A binder for this site on arthropod tubulin-specific chaperone A faces a mixed chemical problem. The site's helices display nonpolar side chains among acidic and basic ones, so covering the greasy surface also means taking water away from nearby charges.

The target sequence was: MADARIRQLKIKTGIVKRLTKEKSVYEKEVEVEKERMAKMKDTGKDEHTLKRQEEVIQDTAQMVPHCQKGILAAYNDLKEVLESVPDLAEKEDRACQI

The starting binder was an antibody Fv: VH: QVQLVQSGAEVKKPGSSVKVSCKASGYTFTHYPTSWVRQAPGQGLEYLGYIRPVLDETNYNEKFKGRVTITADKSTSTAYMELSSLRSEDTAVYYCARLEIEYYYMTGLDVWGQGTMVTVSS VL: DVVMTQSPLSLPVTLGQPASISCRSSQSLLFTDGNNYLNWFQQRPGQSPRRLIYKASNRASGVPDRFSGSGSGTDFTLKISRVEAEDVGVYYCMQSFEEILTFGQGTKLEIK

The two are predicted to dock like this:
Amino acid sequence: MADARIRQLKIKTGIVKRLTKEKSVYEKEVEVEKERMAKMKDTGKDEHTLKRQEEVIQDTAQMVPHCQKGILAAYNDLKEVLESVPDLAEKEDRACQI
Amino acid sequence: QVQLVQSGAEVKKPGSSVKVSCKASGYTFTHYPTSWVRQAPGQGLEYLGYIRPVLDETNYNEKFKGRVTITADKSTSTAYMELSSLRSEDTAVYYCARLEIEYYYMTGLDVWGQGTMVTVSS
Amino acid sequence: DVVMTQSPLSLPVTLGQPASISCRSSQSLLFTDGNNYLNWFQQRPGQSPRRLIYKASNRASGVPDRFSGSGSGTDFTLKISRVEAEDVGVYYCMQSFEEILTFGQGTKLEIK
């Protein structure tokens, strides 16, 4: 049914948009955490504290490629749906802008 | 160690609301959605919805739309589920669970809270 | 919504014998990465559910190797090679392909 495919298309487009926003938030959080580490160095925090902050940075940084992989997977799934319903080519263009 | 600890049992009257808390520890709370699942006595598992704390984004099972509100407090690594307009059939154990994600898809509920019994009676 | 259907709903088993539980989804759970987003949970009496299997065939940490999952697309199976007394409880399949997760009805495993 075309209605079911349209619903699936809306869901998958939403997933691409969400992951794109999350990636942006994680990228910003990494920068904030790096600024925090720089302030820790400037105020003379010990090596143990600095190492813990580096682990926080790396933990957050790994979320960026995680989101990227999810965006690609969702985009490929969306592309397959769009190929079966050509009337929705405009929706493919919106997903690609991400 | 990764764990989820929930608030204690509640007894409520029909028409009132209940708010259950779920505190996360041993992992970065904002990197995972937190889900809520309930189980009426002697019955199966029923999904209520989840929250993604990164975006403060929720998604609810349509069955509970309008009655369930899921929130998160990033500063305390705590998720909350509030269910309003309580009825006797809402008597259940309410669980929180961490939703594991790989790429685009959710891989499952890998860590569960101990459960919170909510009893709705006159 | 993806409907998950388990069979049997009640499974009496003799200690030491194999057990098999079937789960069918109303839609395919197979993603383009080759994984099926199907989970199995065990709930012992009085306890929270515990994840046994994720992505159809991967055992969660600490789960004995007598538990195995198989299947693809819409049909999935949980197998216990030799049932032990501690395996008593209710077993649920759950799809995690869509954002609103859905569970099977549960299969109560009992020792006869």

All structures and binding outcomes here are predictions, with no experimental measurements behind them. Residues are numbered sequentially along each chain, not by an antibody scheme. Each variant was made from the best design so far, the incumbent, and compared with it.

## Variant 1: heavy-chain T30V/Y105N

Heavy-chain T30 in CDR-H1 only grazed target Y26, while Y105 in CDR-H3 hydrogen-bonded to target D77. On this prediction, T30V/Y105N would make binding little different, so the starting design stayed. V30 remained marginal and N105 found no steady partner, suggesting that the bond to D77 contributed little.

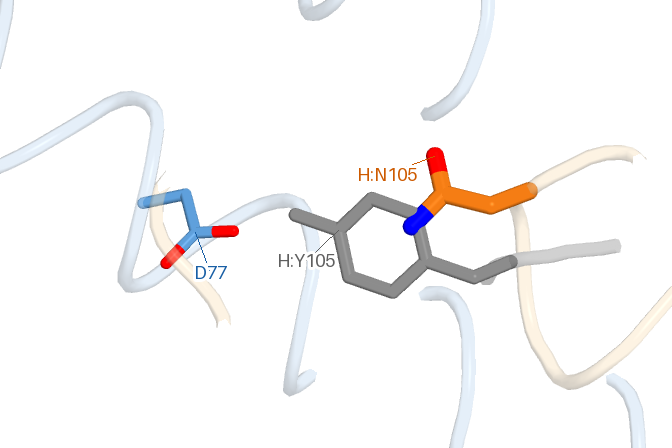
Heavy-chain Y105N beside target D77, with the old side chain gray, the new one orange and the target blue. In every panel, a dashed line is a polar contact in that particular model; the text follows the consensus of the predictions, so the two can differ.

## Variant 2: heavy-chain Y104K

Heavy-chain Y104 in CDR-H3 lay against target I15 and A74 and hydrogen-bonded to D77. In predicted binding, Y104K made the binder inferior to the incumbent, and it was dropped. The variant could not be placed reliably on the target, so no contacts explain the result. A charged lysine may have been costly beside those nonpolar residues.

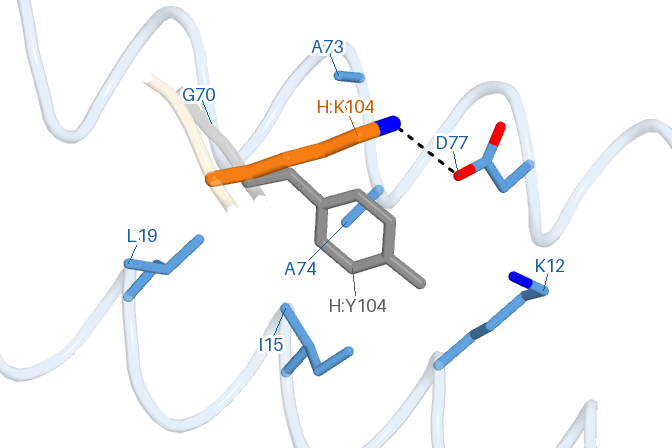
Heavy-chain Y104K with target I15, L19, A74 and D77.

## Variant 3: heavy-chain H31I

Heavy-chain H31 in CDR-H1 rested on target Y26 and M63. With H31I, predicted binding went up, and this variant became the incumbent.

I31 kept both contacts and added target D59. An aromatic ring and a methionine plausibly suited isoleucine, which has no polar side-chain atoms to dehydrate. Contacts also changed at a distance: heavy-chain R52 gained a salt bridge to target E22, while heavy-chain Y105 lost its bond to target D77.

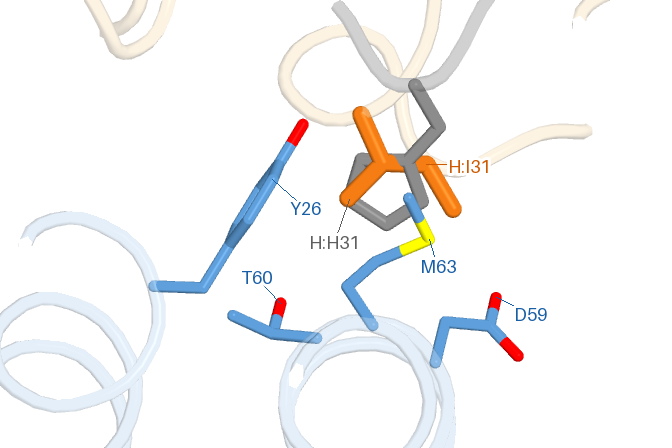
Heavy-chain H31I with target Y26, D59, T60 and M63.

## Variant 4: heavy-chain Y104G

In the incumbent, heavy-chain Y104 touched target I15, L19 and A73. Where Y104G was made, modelled affinity climbed, and the replacement was carried forward.

G104 hydrogen-bonded to target R18 through its backbone. Heavy-chain R52 also met target R18, heavy-chain Y105 reached target K12, and light-chain Q27 reached target R7. Glycine allows backbone shapes that tyrosine and lysine disfavor, so it may have let the loop settle more closely.

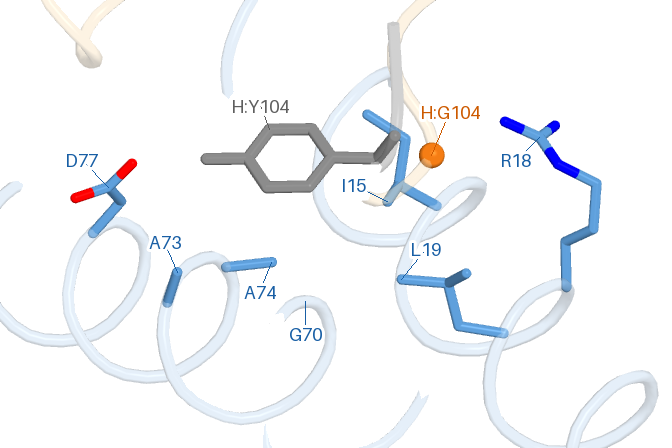
Heavy-chain Y104G with target I15, R18, L19 and A73.

## Variant 5: heavy-chain I31R

Heavy-chain I31 sat against target Y26 and M63. The predicted effect of I31R was that binding got far weaker, and isoleucine stayed.

R31 retained both contacts, adding a salt bridge to target D59 and a hydrogen bond to T60. However, heavy-chain T28 lost its packing against target V56 and D59, and heavy-chain L55 left target V25. The new bonds probably could not repay the cost of dehydrating a long charged residue and disturbing its neighbors.

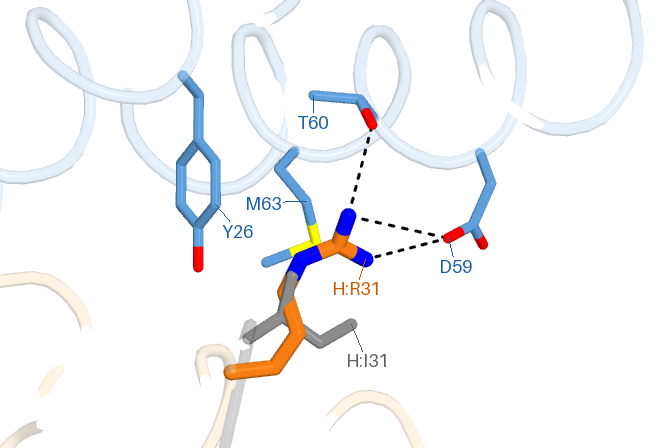
Heavy-chain I31R with target Y26, D59, T60 and M63.

## Variant 6: heavy-chain I31F

An aromatic ring replaced the heavy-chain isoleucine lying on target Y26 and M63. Computed affinity following I31F turned out lower, and the incumbent held. F31 touched both residues and D59, but heavy-chain T28 lost its hold on target V56 and D59, including the hydrogen bond. Being nonpolar was apparently insufficient here; the side chain also had to fit.

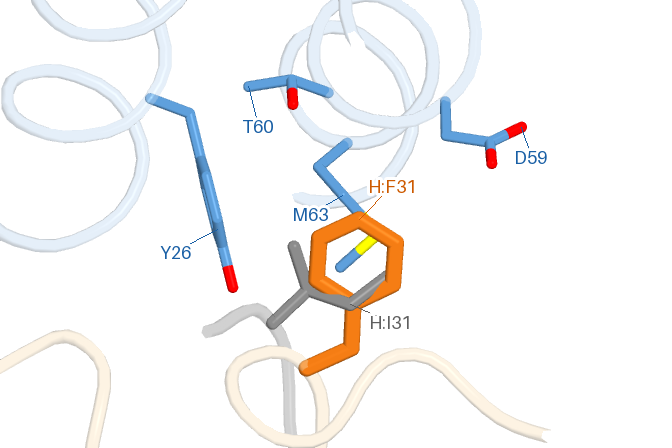
Heavy-chain I31F with target Y26, D59, T60 and M63.

## Variant 7: heavy-chain Y105I/light-chain S28K

Heavy-chain Y105 contacted target K12 and I15, hydrogen-bonding to the lysine, and light-chain S28 in CDR-L1 made a backbone hydrogen bond to target R7. As modelled, Y105I/S28K would leave binding much the same, and neither was kept.

I105 held only I15, and K28 scarcely reached R7. Light-chain F31 gained contact with target I15, perhaps offsetting the lost bonds.

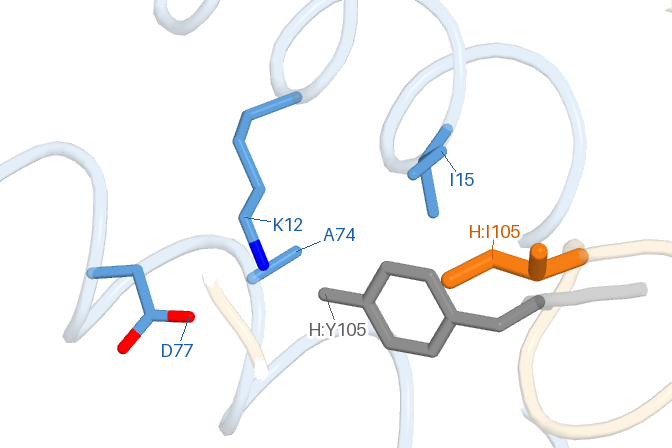
Heavy-chain Y105I with target K12, I15, A74 and D77.

## Variant 8: heavy-chain T28W/R52D

Heavy-chain T28 in CDR-H1 touched target V56 and hydrogen-bonded to D59. R52 in CDR-H2 bridged to target E22 while lying against the like-charged R18. For binding, T28W/R52D was predicted to make the binder inferior to the incumbent, and it was discarded.

D52 paired with target R18, but W28 merely brushed T60, and the binder shifted on the target. Heavy-chain I31 left target M63 and met R18, E22 and V25. That displacement may have outweighed the new charge pair, though the two replacements' effects could not be separated.

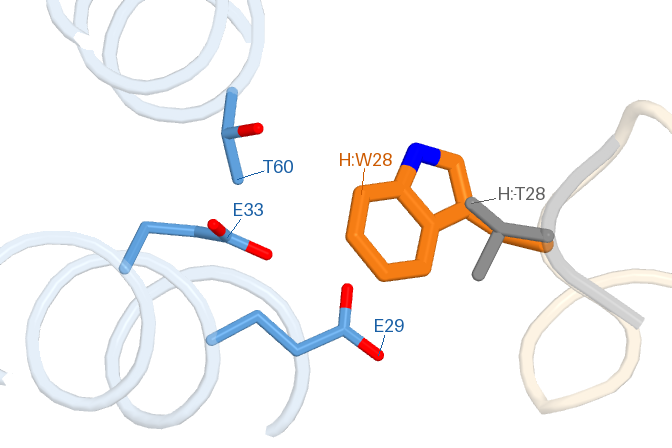
Heavy-chain T28W with target E29, E33 and T60, the old binder overlaid on the new pose.

## Variant 9: heavy-chain I101E/Y105M

In CDR-H3, heavy-chain I101 had no lasting target contact, while Y105 engaged target K12 and I15. With I101E/Y105M, predicted binding rose by a large margin, and the pair entered the incumbent.

E101 formed a salt bridge with target R18, M105 lay on I15, and heavy-chain V54 regained target E22. An extra carboxylate plausibly eased the repulsion between target R18 and heavy-chain R52, while flexible methionine suited the nonpolar I15. Neither replacement was tested alone, so the gain belonged to the pair.

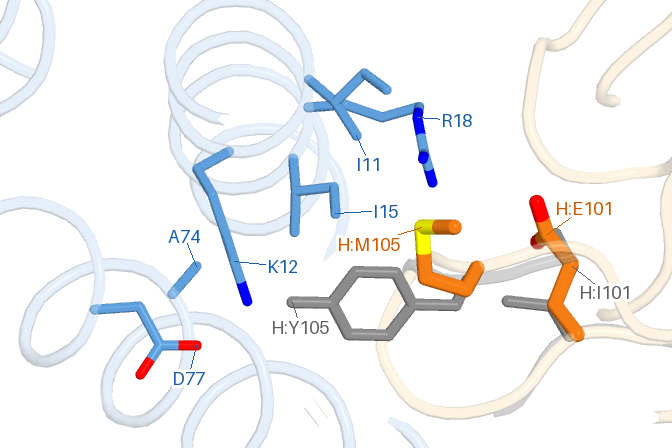
Heavy-chain I101E/Y105M with target K12, I15 and R18.

## Variant 10: heavy-chain Y103L

Heavy-chain Y103 in CDR-H3 lay across target H66, K69 and G70, with a backbone hydrogen bond to H66. Where Y103L was made, expected affinity was roughly preserved, and tyrosine stayed. L103 kept K69 and G70 but lost H66, while light-chain F97 picked up target Q8. The aromatic ring seemed dispensable.

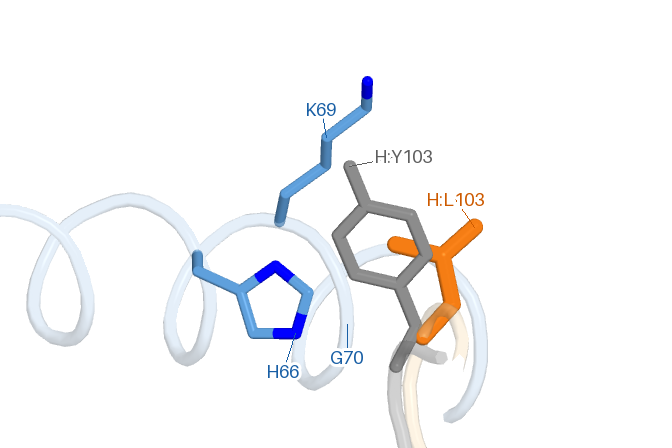
Heavy-chain Y103L with target H66, K69 and G70.

## Variant 11: heavy-chain L55D/light-chain Q27D

Heavy-chain L55 in CDR-H2 covered target K21, E22 and V25, and light-chain Q27 in CDR-L1 hydrogen-bonded to target R7. The computed effect of L55D/Q27D was that binding got neither stronger nor weaker, leaving the incumbent in place.

D55 kept V25 and bridged to K21, but it sat near the like-charged E22, and heavy-chain E57 lost its own bridge to target K21. D27 touched R7 without the hydrogen bond. Trading one salt bridge for another probably brought little net benefit.

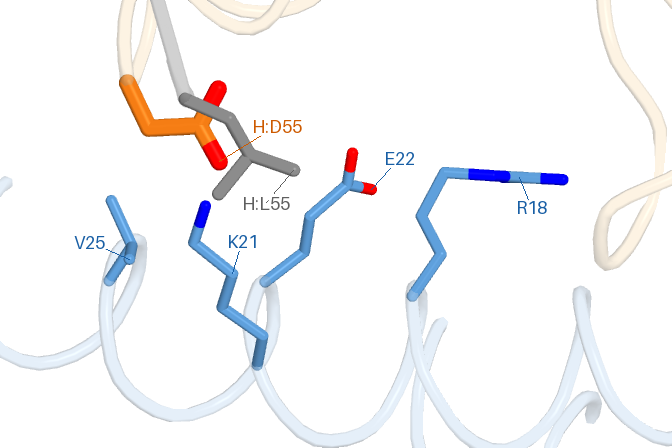
Heavy-chain L55D with target R18, K21, E22 and V25.

## Variant 12: light-chain F97M/E98I

In CDR-L3, light-chain F97 touched target R7 and I11, and E98 formed a salt bridge with that arginine. Predicted affinity following F97M/E98I turned out essentially unchanged, and the pair was set aside.

M97 kept I11, and I98 rested on R7. The bridge to R7 disappeared, as did one between light-chain E99 and target R18. Such bridges may have been worth little because water also satisfies charged groups well.

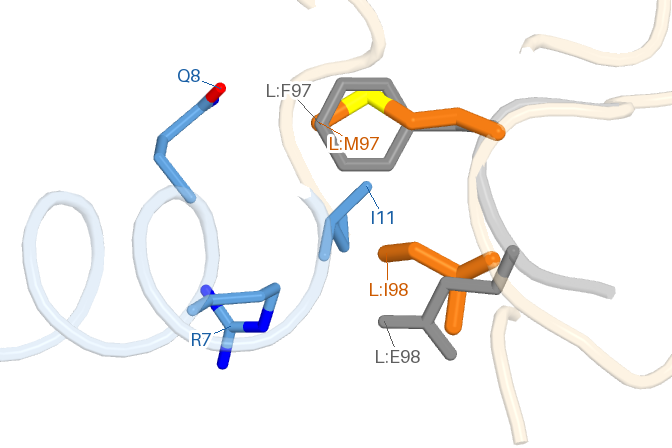
Light-chain F97M/E98I with target R7, Q8 and I11.

## Variant 13: heavy-chain T30R

Heavy-chain T30 still made only glancing contact with target Y26. On this prediction, T30R would make no appreciable difference to binding, and it was not adopted.

R30 bridged to target E29 and E33 and hydrogen-bonded to T60, while heavy-chain L55 lost target V25. The richer contacts did not explain the flat result, although immobilizing and dehydrating arginine could have cancelled their benefit.

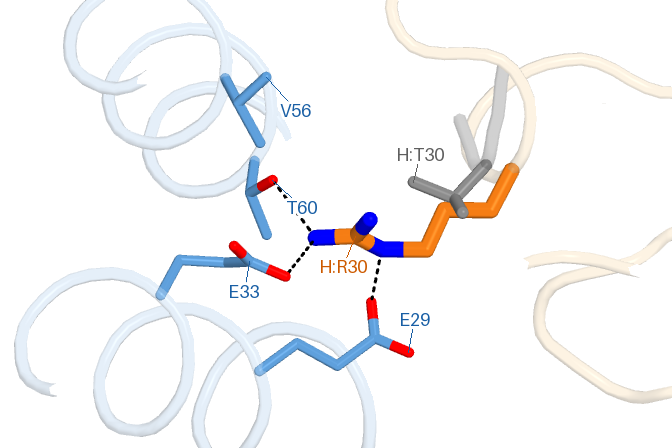
Heavy-chain T30R with target E29, E33, V56 and T60.

## Variant 14: heavy-chain I31R

Heavy-chain I31, still on target Y26 and M63, was replaced by arginine in the incumbent that now carried I101E/Y105M. In modelled binding, I31R left the binder inferior to the incumbent and was rejected.

R31 again kept both contacts and bridged to target D59, while heavy-chain T28 lost its packing and hydrogen bond there. Seeing this in two backgrounds suggested that arginine competed with T28 for the same aspartate.

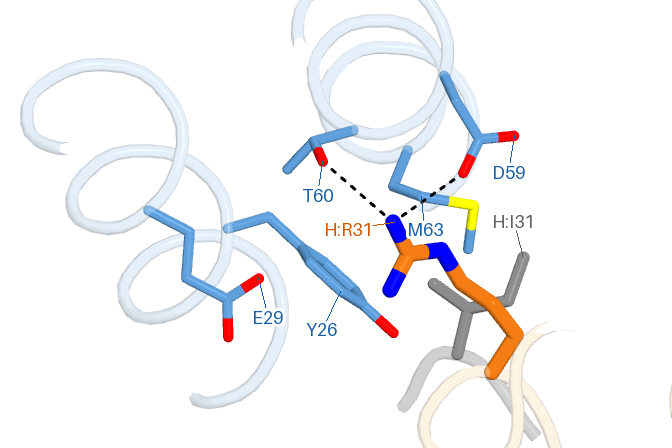
Heavy-chain I31R with target Y26, E29, D59 and M63.

## Variant 15: heavy-chain Y103G

This replacement removed the heavy-chain side chain spanning target H66, K69 and G70. With Y103G, predicted binding was about flat against the incumbent, which was retained. G103 gave up those contacts and only skimmed target I15. Together with the leucine variant, this implied that a residue can touch much of a helix yet contribute little.

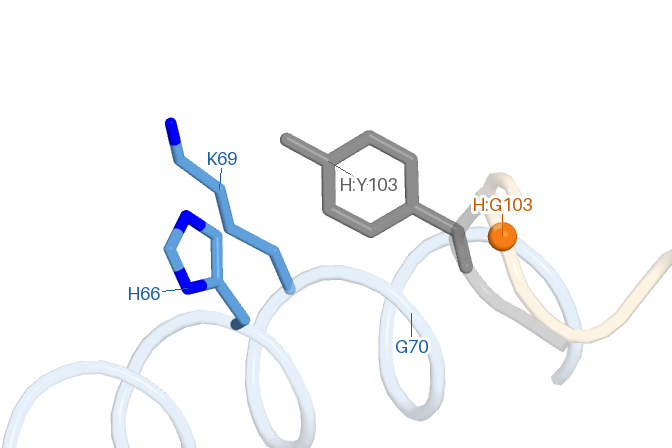
Heavy-chain Y103G with target H66, K69 and G70.

## Variant 16: heavy-chain R52Y/L55R

Heavy-chain R52 lay on target R18 and bridged to E22, while heavy-chain L55 covered target K21, E22 and V25. Where R52Y/L55R was made, computed affinity fell, and both original residues stayed.

Y52 touched R18 and E22, hydrogen-bonding to the former. R55 kept leucine's contacts and took over the bridge to E22. Heavy-chain E101 now lay near target E22, so relocating the positive charge may have left two acids repelling each other. Neither replacement could be blamed individually.

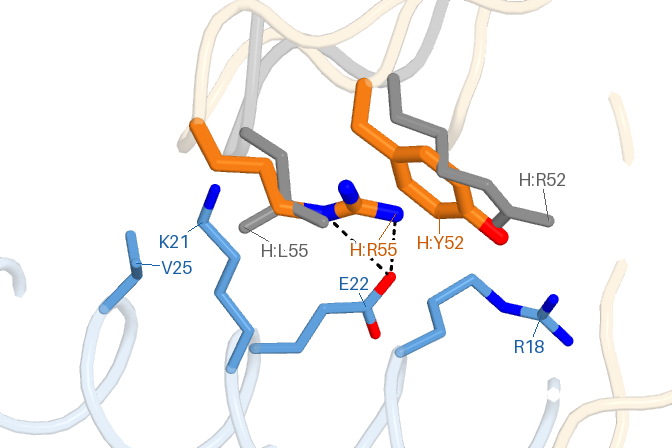
Heavy-chain R52Y/L55R with target R18, K21, E22 and V25.

## Variant 17: heavy-chain T28W

Heavy-chain T28, which nestled against target V56 and hydrogen-bonded to D59, was now replaced alone. The expected effect of T28W was that binding got weaker, so threonine remained.

W28 lay on target D59, T60 and M63 without that hydrogen bond, and heavy-chain framework residue K74 lost its salt bridge to target E29. A small hydroxyl-bearing residue apparently suited this spot better than a broad ring.

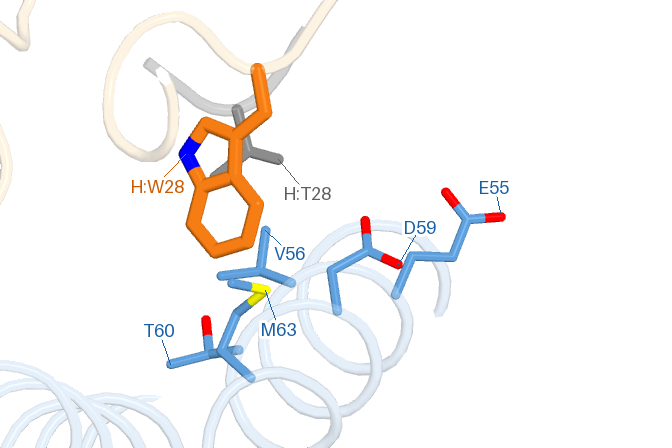
Heavy-chain T28W with target V56, D59, T60 and M63.

## Variant 18: heavy-chain G104Y

Heavy-chain G104, whose backbone bonded to target R18, was returned to tyrosine. Predicted affinity following G104Y turned out lower, and glycine was kept.

Y104 touched target I15 and G70 but lacked the bond to R18. Its heavy-chain neighbors also lost contacts: Y103 its backbone bond to target H66, and M105 its packing on target I15. The ring probably crowded the loop out of its closer fit.

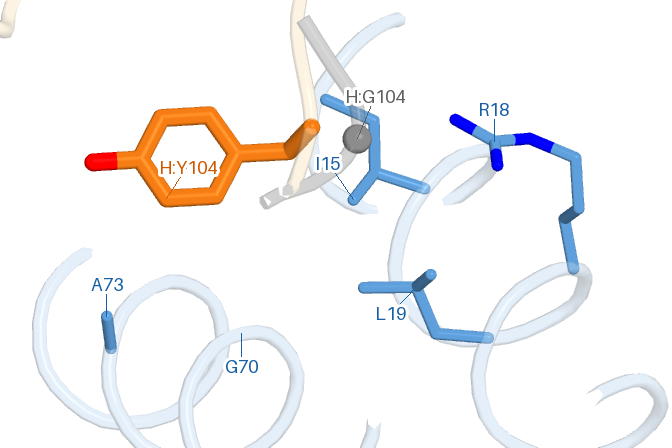
Heavy-chain G104Y with target I15, R18, L19 and G70.

## The final design and its lessons

The best design was variant 9, carrying heavy-chain H31I/I101E/Y104G/Y105M. It was predicted to bind far better than the start, with a confidently modelled interface.

Its sequence was: VH: QVQLVQSGAEVKKPGSSVKVSCKASGYTFTIYPTSWVRQAPGQGLEYLGYIRPVLDETNYNEKFKGRVTITADKSTSTAYMELSSLRSEDTAVYYCARLEEEYGMMTGLDVWGQGTMVTVSS VL: DVVMTQSPLSLPVTLGQPASISCRSSQSLLFTDGNNYLNWFQQRPGQSPRRLIYKASNRASGVPDRFSGSGSGTDFTLKISRVEAEDVGVYYCMQSFEEILTFGQGTKLEIK

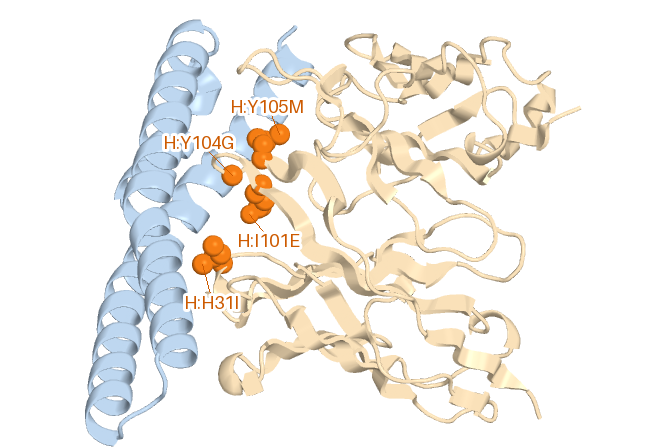
The whole final complex, with the target pale blue, the binder pale orange and side chains that differ from the start as orange spheres.

The predictions favored compact residues in heavy-chain CDR-H1: isoleucine at 31 against target Y26 and M63, and threonine at 28 bonding to target D59. In CDR-H3 they favored glycine at 104 with its backbone on target R18, together with the pairing of glutamate at 101 for that arginine and methionine at 105 for target I15. In CDR-H2 they supported keeping R52 opposite target E22, although it was only replaced alongside other residues.

The light chain covered target R7, Q8, I11 and K12 and tolerated the replacements tried, as did heavy-chain positions 30 and 103. The predictions argued against tryptophan at heavy-chain 28, arginine or an aromatic ring at 31, and tyrosine or lysine at 104. Above all, they favored side chains that left their neighbors' contacts intact over added bulk or salt bridges that displaced them.